Side-chain choices in a minibinder for a Vibrionaceae ABC system middle component

A binder for this site has to cover leucine, isoleucine, methionine and aromatic side chains while also accommodating the lysines, asparagines and backbone groups that lie among them. Burying a nonpolar surface is generally favorable, whereas taking water away from a polar group has a cost unless a new partner replaces it. The target is the middle component of a three-component ABC system from Vibrionaceae, possibly a single domain of it, and the binder is a helical protein of 90 residues.

Target sequence: MANAIEHLDNLHNNAYILSPLLESFFENTEQREKDILLSYLVLPLLLHKESSVKIKNSNIKSSIYTIFSSPSIIYGLNDRVYTFKGVTNKCLLLSSMEKSLSINSDMSVNFINKNMDNAFCNRDHLRAAAQLAKLFNSHDIVEIFRKLGVTNL

Starting binder sequence: SDEVDEGLSEEDRFVREFLFNFLSDPENSEVAELMLEIAFEEDGEVKRRFEAFREEMKGSGLSDMEVILEFLRKHIPLKTLQKLLLKALQ

Predicted structure:
Amino acid sequence: MANAIEHLDNLHNNAYILSPLLESFFENTEQREKDILLSYLVLPLLLHKESSVKIKNSNIKSSIYTIFSSPSIIYGLNDRVYTFKGVTNKCLLLSSMEKSLSINSDMSVNFINKNMDNAFCNRDHLRAAAQLAKLFNSHDIVEIFRKLGVTNL
Amino acid sequence: SDEVDEGLSEEDRFVREFLFNFLSDPENSEVAELMLEIAFEEDGEVKRRFEAFREEMKGSGLSDMEVILEFLRKHIPLKTLQKLLLKALQ
């Protein structure tokens, strides 16, 4: 029974399994105005195998320009953003209601607490979430969206 | 078109897209309803405008929720939508 939940490809029903990735991302994000927008990039990048591995293995010399120069990561990213936006919305609502994250008036996100019931989340994905935040920390939101070629949400 | 918010910066356009992607999810329909109720309480003219808009939308084929969302989209400025969302989530 528990393994069936972990093996489901139904992204719309997995918000409580996936919300820890957003929580890890925002835990490591240097807060900036409108950074809630970055939440839409988290799942498409982390649930794509090649992207997740490259992000997880990034280091202090890595940047959005070195990590995301590969066509294999960028190809189809807009479609993945579209595909995951529904579950991202559910994760944001869940994390807000559980008070793991909160949203400020300038549309920035506060990290408050980790969700203690997220034992099913892959540690490699949690590390990739933290590394993705660090890759984004030195860049403006628009710069990130433009580099990734995401023009619509 | 979204006449009420024309001329938005690229970032604000994305914020607007976020808001309506979020509110359009059926699981979040209560949030959109709360935003509208709060807007009515804060400005009675908004309620009058909504009732007129709802009358205009008769026969359009839109559900009640789709009418609410379209009203918010066409008639409520982005900065007001942001404030309403925060109040509805409290």

Every structure and every effect on binding described here is inferred by computation, and none is measured. Each mutant is made from the best design so far and compared with it, and all substitutions are in the binder.

Val15Lys, in the binder's first helix, comes out far behind the starting design in the prediction. The valine sits against target Lys34, Leu37 and Met107. The mutant cannot be placed reliably on the target, so its contacts are unknown, but a long, positively charged side chain probably fits poorly beside nonpolar residues and another lysine. Valine stays.

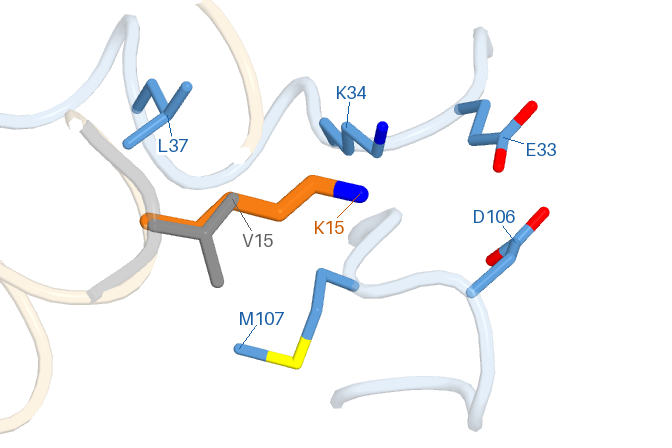
Val15Lys laid onto the earlier pose near target Lys34, Leu37 and Met107, with the old side chain in gray, the new one in orange and target residues in blue. Each close-up shows one of several predicted models, with close polar atoms joined by dashes; a bond that most other predictions lack is treated as absent in the text.

Phe22Tyr, further along the same helix, is expected to give a much weaker binder. The phenylalanine rests on target Asn89 and Leu93, and no dependable arrangement emerges for the mutant. Tyrosine adds only a hydroxyl, which suggests that the tip of the ring has no spare room or no hydrogen-bond partner.

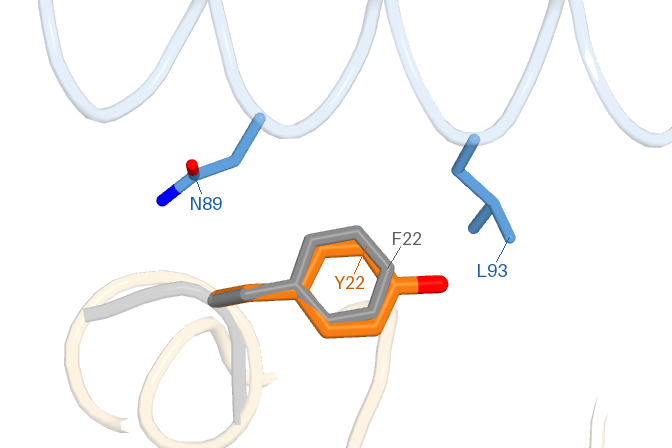
Phe22Tyr laid onto the earlier pose, beside target Asn89 and Leu93.

Combining Phe18Ser with Phe22Tyr also puts the design far behind in the prediction. Binder Phe18 covers target Ile36, Tyr40 and Met107, a surface that a small, polar serine is unlikely to span. Again the binding geometry is uncertain, and because Phe22Tyr does so poorly alone, the serine's own effect cannot be separated out.

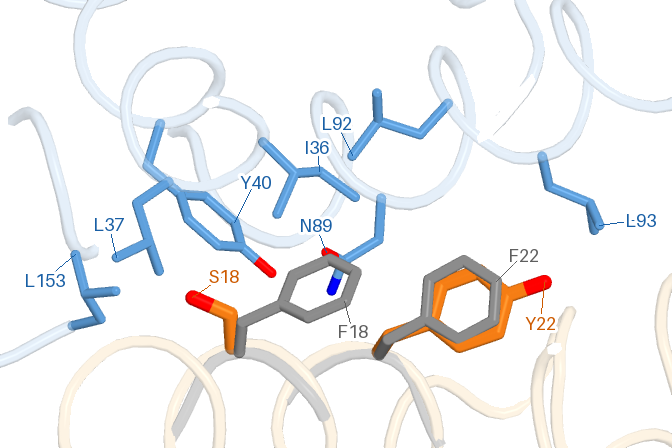
Phe18Ser and Phe22Tyr laid onto the earlier pose, with target Ile36, Tyr40, Asn89 and Leu93 among the residues shown.

With Leu86Gln, in the fifth helix, the design comes out far ahead in the prediction. The leucine touches target Ile103, Asn104 and Ser105, while the glutamine keeps only the polar Asn104 and Ser105. Elsewhere, binder Leu85 gains contact with target Met107, binder Phe18 loses it, and binder Phe14 leaves target Asn152. An amide plausibly suits this polar edge better than a hydrocarbon does, although no new hydrogen bond appears to account for so large a change. Gln86 is carried forward.

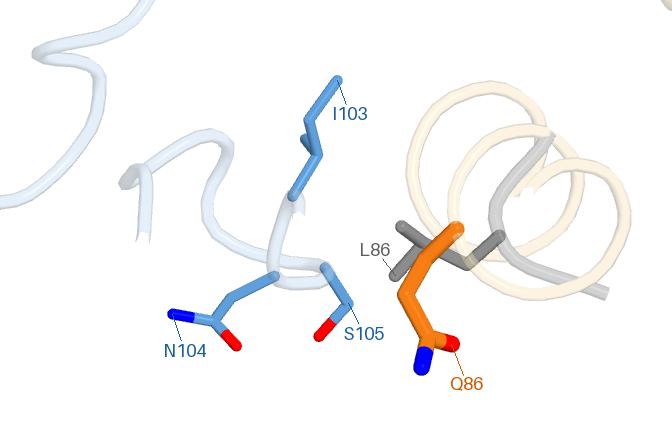
Leu86Gln beside target Ile103, Asn104 and Ser105.

Phe22Trp is expected to be a much weaker binder than this new best design so far. Tryptophan keeps the contacts with target Asn89 and Leu93 and hydrogen-bonds to the Asn89 backbone, but the backbone of binder Asn21 loses its own bond to Asn89. The larger ring may displace the neighboring part of the helix. A new hydrogen bond has to be weighed against whatever it disturbs.

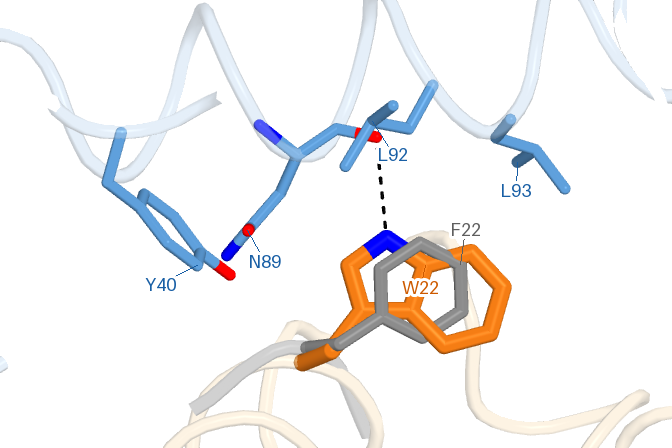
Phe22Trp with target Tyr40, Asn89, Leu92 and Leu93.

The prediction puts Val15Asp far behind. In the best design so far, the valine lies against target Lys34 and Leu37, and the mutant yields no trustworthy complex. Aspartate might seem a natural partner for the lysine, yet both charges have now fared badly here. The likely reason is the cost of partly burying any charge next to Leu37.

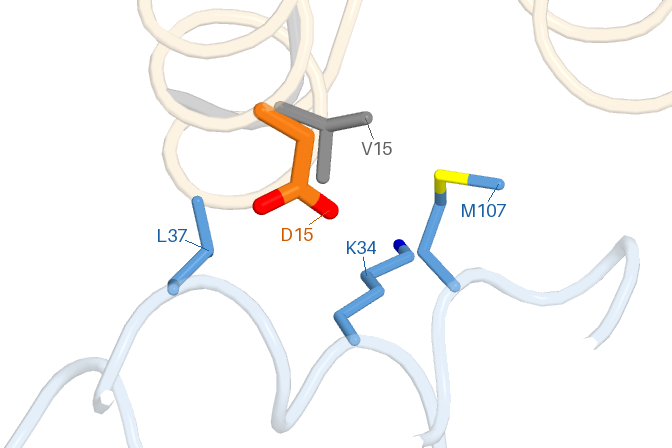
Val15Asp laid onto the earlier pose, near target Lys34, Leu37 and Met107.

Gly59Asp, in a binder loop, leaves predicted binding about the same. Neither residue makes lasting contact with the target, so the added charge presumably faces water. The glycine is kept.

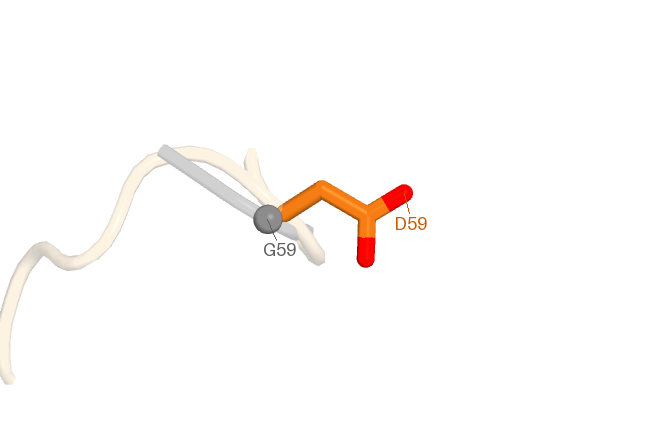
Gly59Asp, with no target residue close enough to be drawn.

Phe14Met, back in the first helix, is expected to make a stronger binder. The phenylalanine meets target Leu37, Phe145, Thr151 and Leu153, and methionine retains all of these except Thr151. Binder Phe18 also regains target Met107, and binder Asn21 settles against target Tyr40. Methionine is nonpolar but slimmer and more flexible than a ring, so it may fill this patch while letting the rest of the helix sit better. Met14 joins Gln86 in the best design so far.

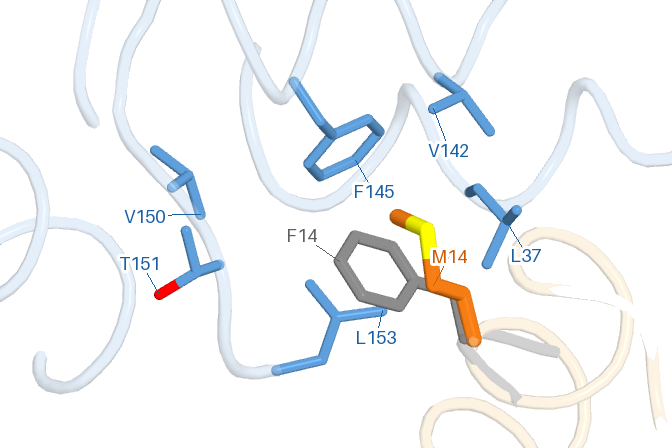
Phe14Met among target Leu37, Phe145, Thr151 and Leu153.

Asn21Asp comes out behind in the prediction. The asparagine leans on target Tyr40, hydrogen-bonds to the backbone of target Leu153, and uses its own backbone to bond to target Asn89. Aspartate still bonds to Asn89 and now touches target Lys85, but it gives up Tyr40 and Leu153, while binder Phe18 loses target Leu92 and Met107. The two side chains are similar in shape, so the loss probably reflects replacing a hydrogen-bond donor with a negative charge.

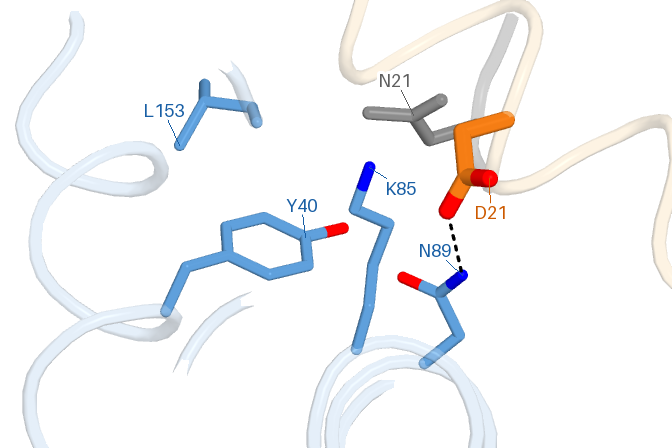
Asn21Asp with target Tyr40, Lys85, Asn89 and Leu153.

A mutant carrying both Met14Ile and Asn28Trp is expected to bind much more weakly. Before the change, Met14 lies against target Leu37, Phe145 and Leu153, while Asn28, in the loop after the first helix, only grazes target Asn89 and Leu93. Afterward the binder has no reliable placement. Branched isoleucine may fit poorly where methionine can bend, or tryptophan may crowd the loop, but this pair cannot tell us which matters.

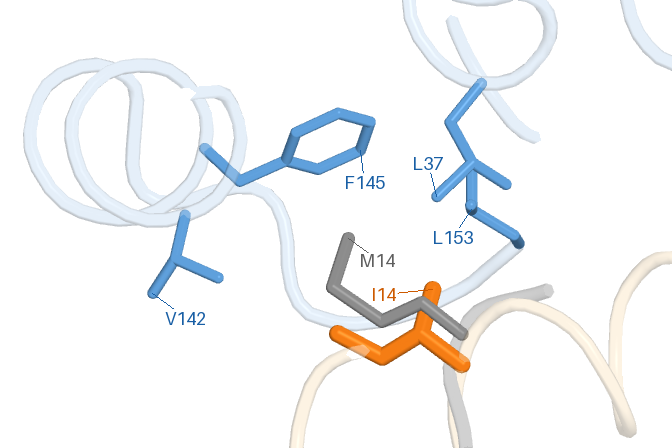
Met14Ile with target Leu37, Val142, Phe145 and Leu153.

Together, Asn28Thr and Leu85Phe come out ahead in the prediction. Threonine makes fuller contact with target Asn89 and Leu93 than asparagine does. In the fifth helix, phenylalanine keeps the leucine's contact with target Met107 and extends to target Ile103. Target Asn89 also changes hydrogen-bond partners, from the backbone of binder Asn21 to binder Asp25. Both substitutions appear to cover more nonpolar surface, so neither can take the credit alone, and both are carried forward.

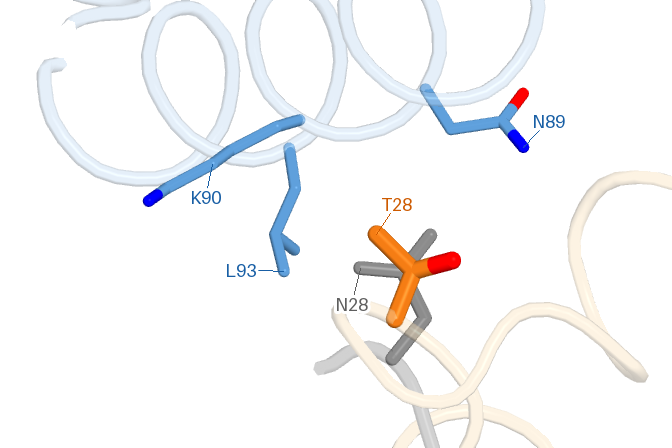
Asn28Thr beside target Asn89, Lys90 and Leu93.

Glu17Leu with Val31Ala is roughly level with the best design so far in the prediction. Leucine stays against target Leu153 but cannot make the glutamate's hydrogen bond to its backbone. In the second helix, alanine loses the valine's faint contact with target Leu93, and elsewhere binder Leu89 reaches target Ser96. These changes may be minor or may offset each other, and neither substitution is adopted.

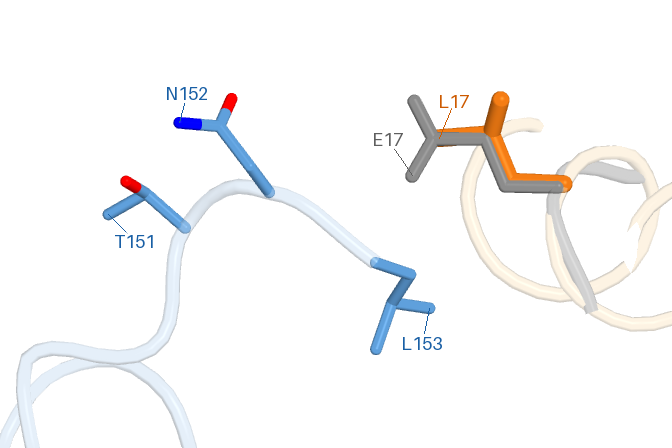
Glu17Leu near target Thr151, Asn152 and Leu153.

Pairing Glu17Asp with Phe18Tyr makes little difference to expected binding. The shorter aspartate loses the backbone hydrogen bond and only brushes target Leu153. Tyrosine keeps target Ile36 and Tyr40 and trades target Leu92 and Met107 for Leu37. At least in this pairing, position 18 seems able to accommodate a hydroxyl that position 22 cannot. Glu17 and Phe18 remain.

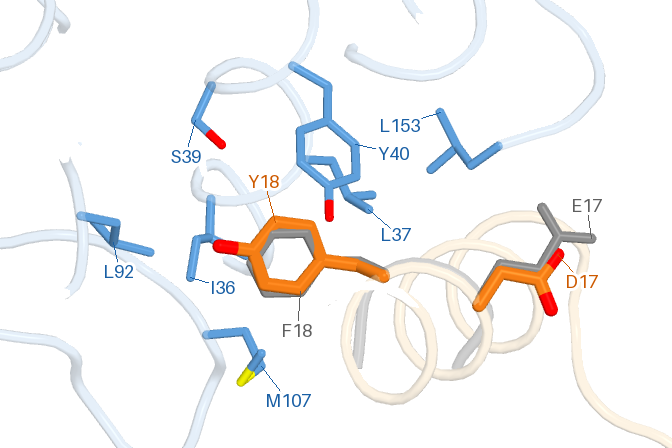
Glu17Asp and Phe18Tyr with target Ile36, Leu37, Tyr40, Leu92, Met107 and Leu153.

Val15Ala comes out about even in the prediction. Alanine still touches target Lys34 and Met107 but no longer reaches Leu37. Binder Glu11 loses its salt bridge to Lys34, and binder Phe85 loses Met107, so the contacts alone would suggest a cost that does not appear. Set beside the lysine and aspartate mutants, this implies that a smaller nonpolar residue is much easier to accept here than a charged one. Valine is retained.

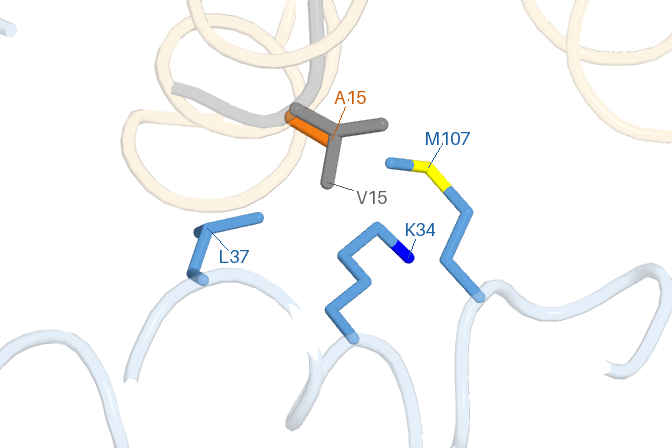
Val15Ala with target Lys34, Leu37 and Met107.

Phe22Asn is expected to be a weaker binder. In the best design so far, the ring rests on target Asn89, and asparagine keeps that contact while adding a hydrogen bond. The bond may not repay the cost of removing water from the amide and losing the ring's broad surface. With tyrosine and tryptophan also behind, this position appears sensitive to both size and polarity.

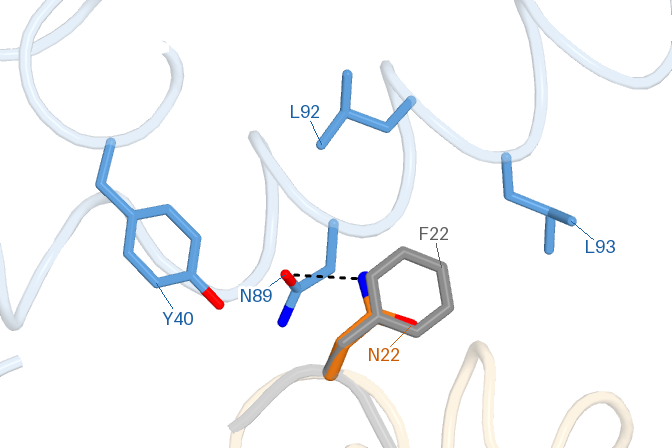
Phe22Asn near target Tyr40, Asn89, Leu92 and Leu93.

Arg49Lys and Lys79Glu together leave the prediction essentially unchanged. Position 49, in the third helix, has no persistent target contact with either side chain. Binder Lys79, in the fifth helix, lies near target Lys34, and glutamate removes that pairing of like charges without forming a steady contact of its own. The repulsion is perhaps already screened by water, and the substitutions are not kept.

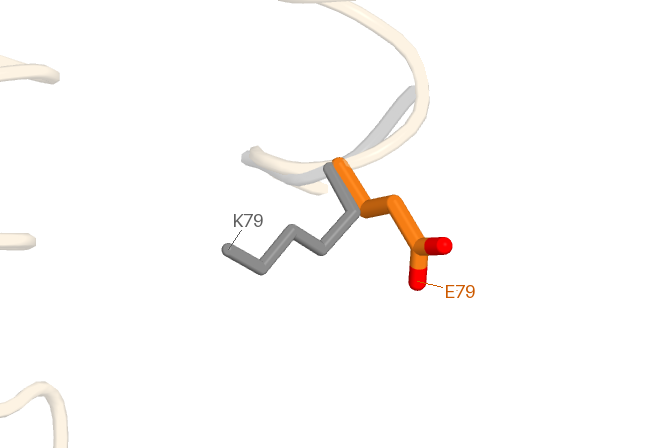
Lys79Glu, with no target residue near enough to be shown.

Glu17Ile is expected to bind about as well as the best design so far. Isoleucine preserves the contact with target Leu153 and gives up the hydrogen bond to its backbone. This single substitution supports what the leucine and aspartate mutants suggest, that the bond contributes little overall. Glutamate stays.

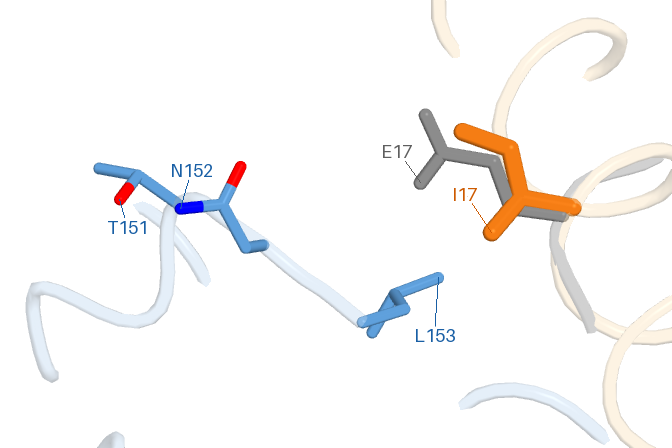
Glu17Ile beside target Thr151, Asn152 and Leu153.

The best design overall carries Phe14Met, Asn28Thr, Leu85Phe and Leu86Gln. It comes out far ahead of the starting design in the prediction, and its interface is modelled with confidence.

Final binder sequence: SDEVDEGLSEEDRMVREFLFNFLSDPETSEVAELMLEIAFEEDGEVKRRFEAFREEMKGSGLSDMEVILEFLRKHIPLKTLQKLFQKALQ

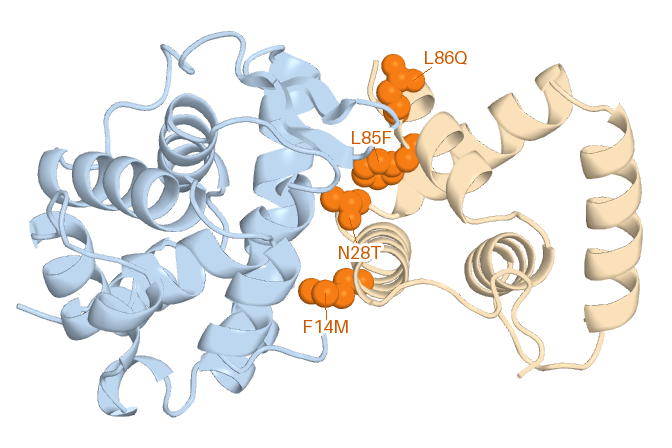
The whole final complex, with the target in pale blue, the binder in pale orange and the side chains that differ from the start as orange spheres.

Against this target, the predictions favor a first helix with a closely fitted nonpolar face. That means flexible methionine at binder position 14 against target Leu37, Phe145 and Leu153, a small nonpolar residue at 15, probably an aromatic ring at 18 over target Ile36 and Tyr40, and phenylalanine at 22 beside target Asn89. A neutral amide is preferred at 21, where it hydrogen-bonds to the backbone of target Leu153. Around this face, binder Glu10 forms a modelled salt bridge with target Arg146, binder Glu11 and Asp12 with target Lys34, and binder Glu27 with target Lys90, although no mutant substitutes these residues.

Beyond the first helix, the predictions strongly favor glutamine over leucine at 86, next to target Asn104 and Ser105. They also favor the combination of binder Thr28 on target Asn89 and Leu93 with binder Phe85 on target Ile103 and Met107. Position 17 accepts varied side chains, and the changes tried at 31, 49, 59 and 79 show little effect. The choices to avoid are a charge of either sign at 15, aspartate at 21, a larger or more polar residue at 22, and isoleucine at 14 combined with tryptophan at 28.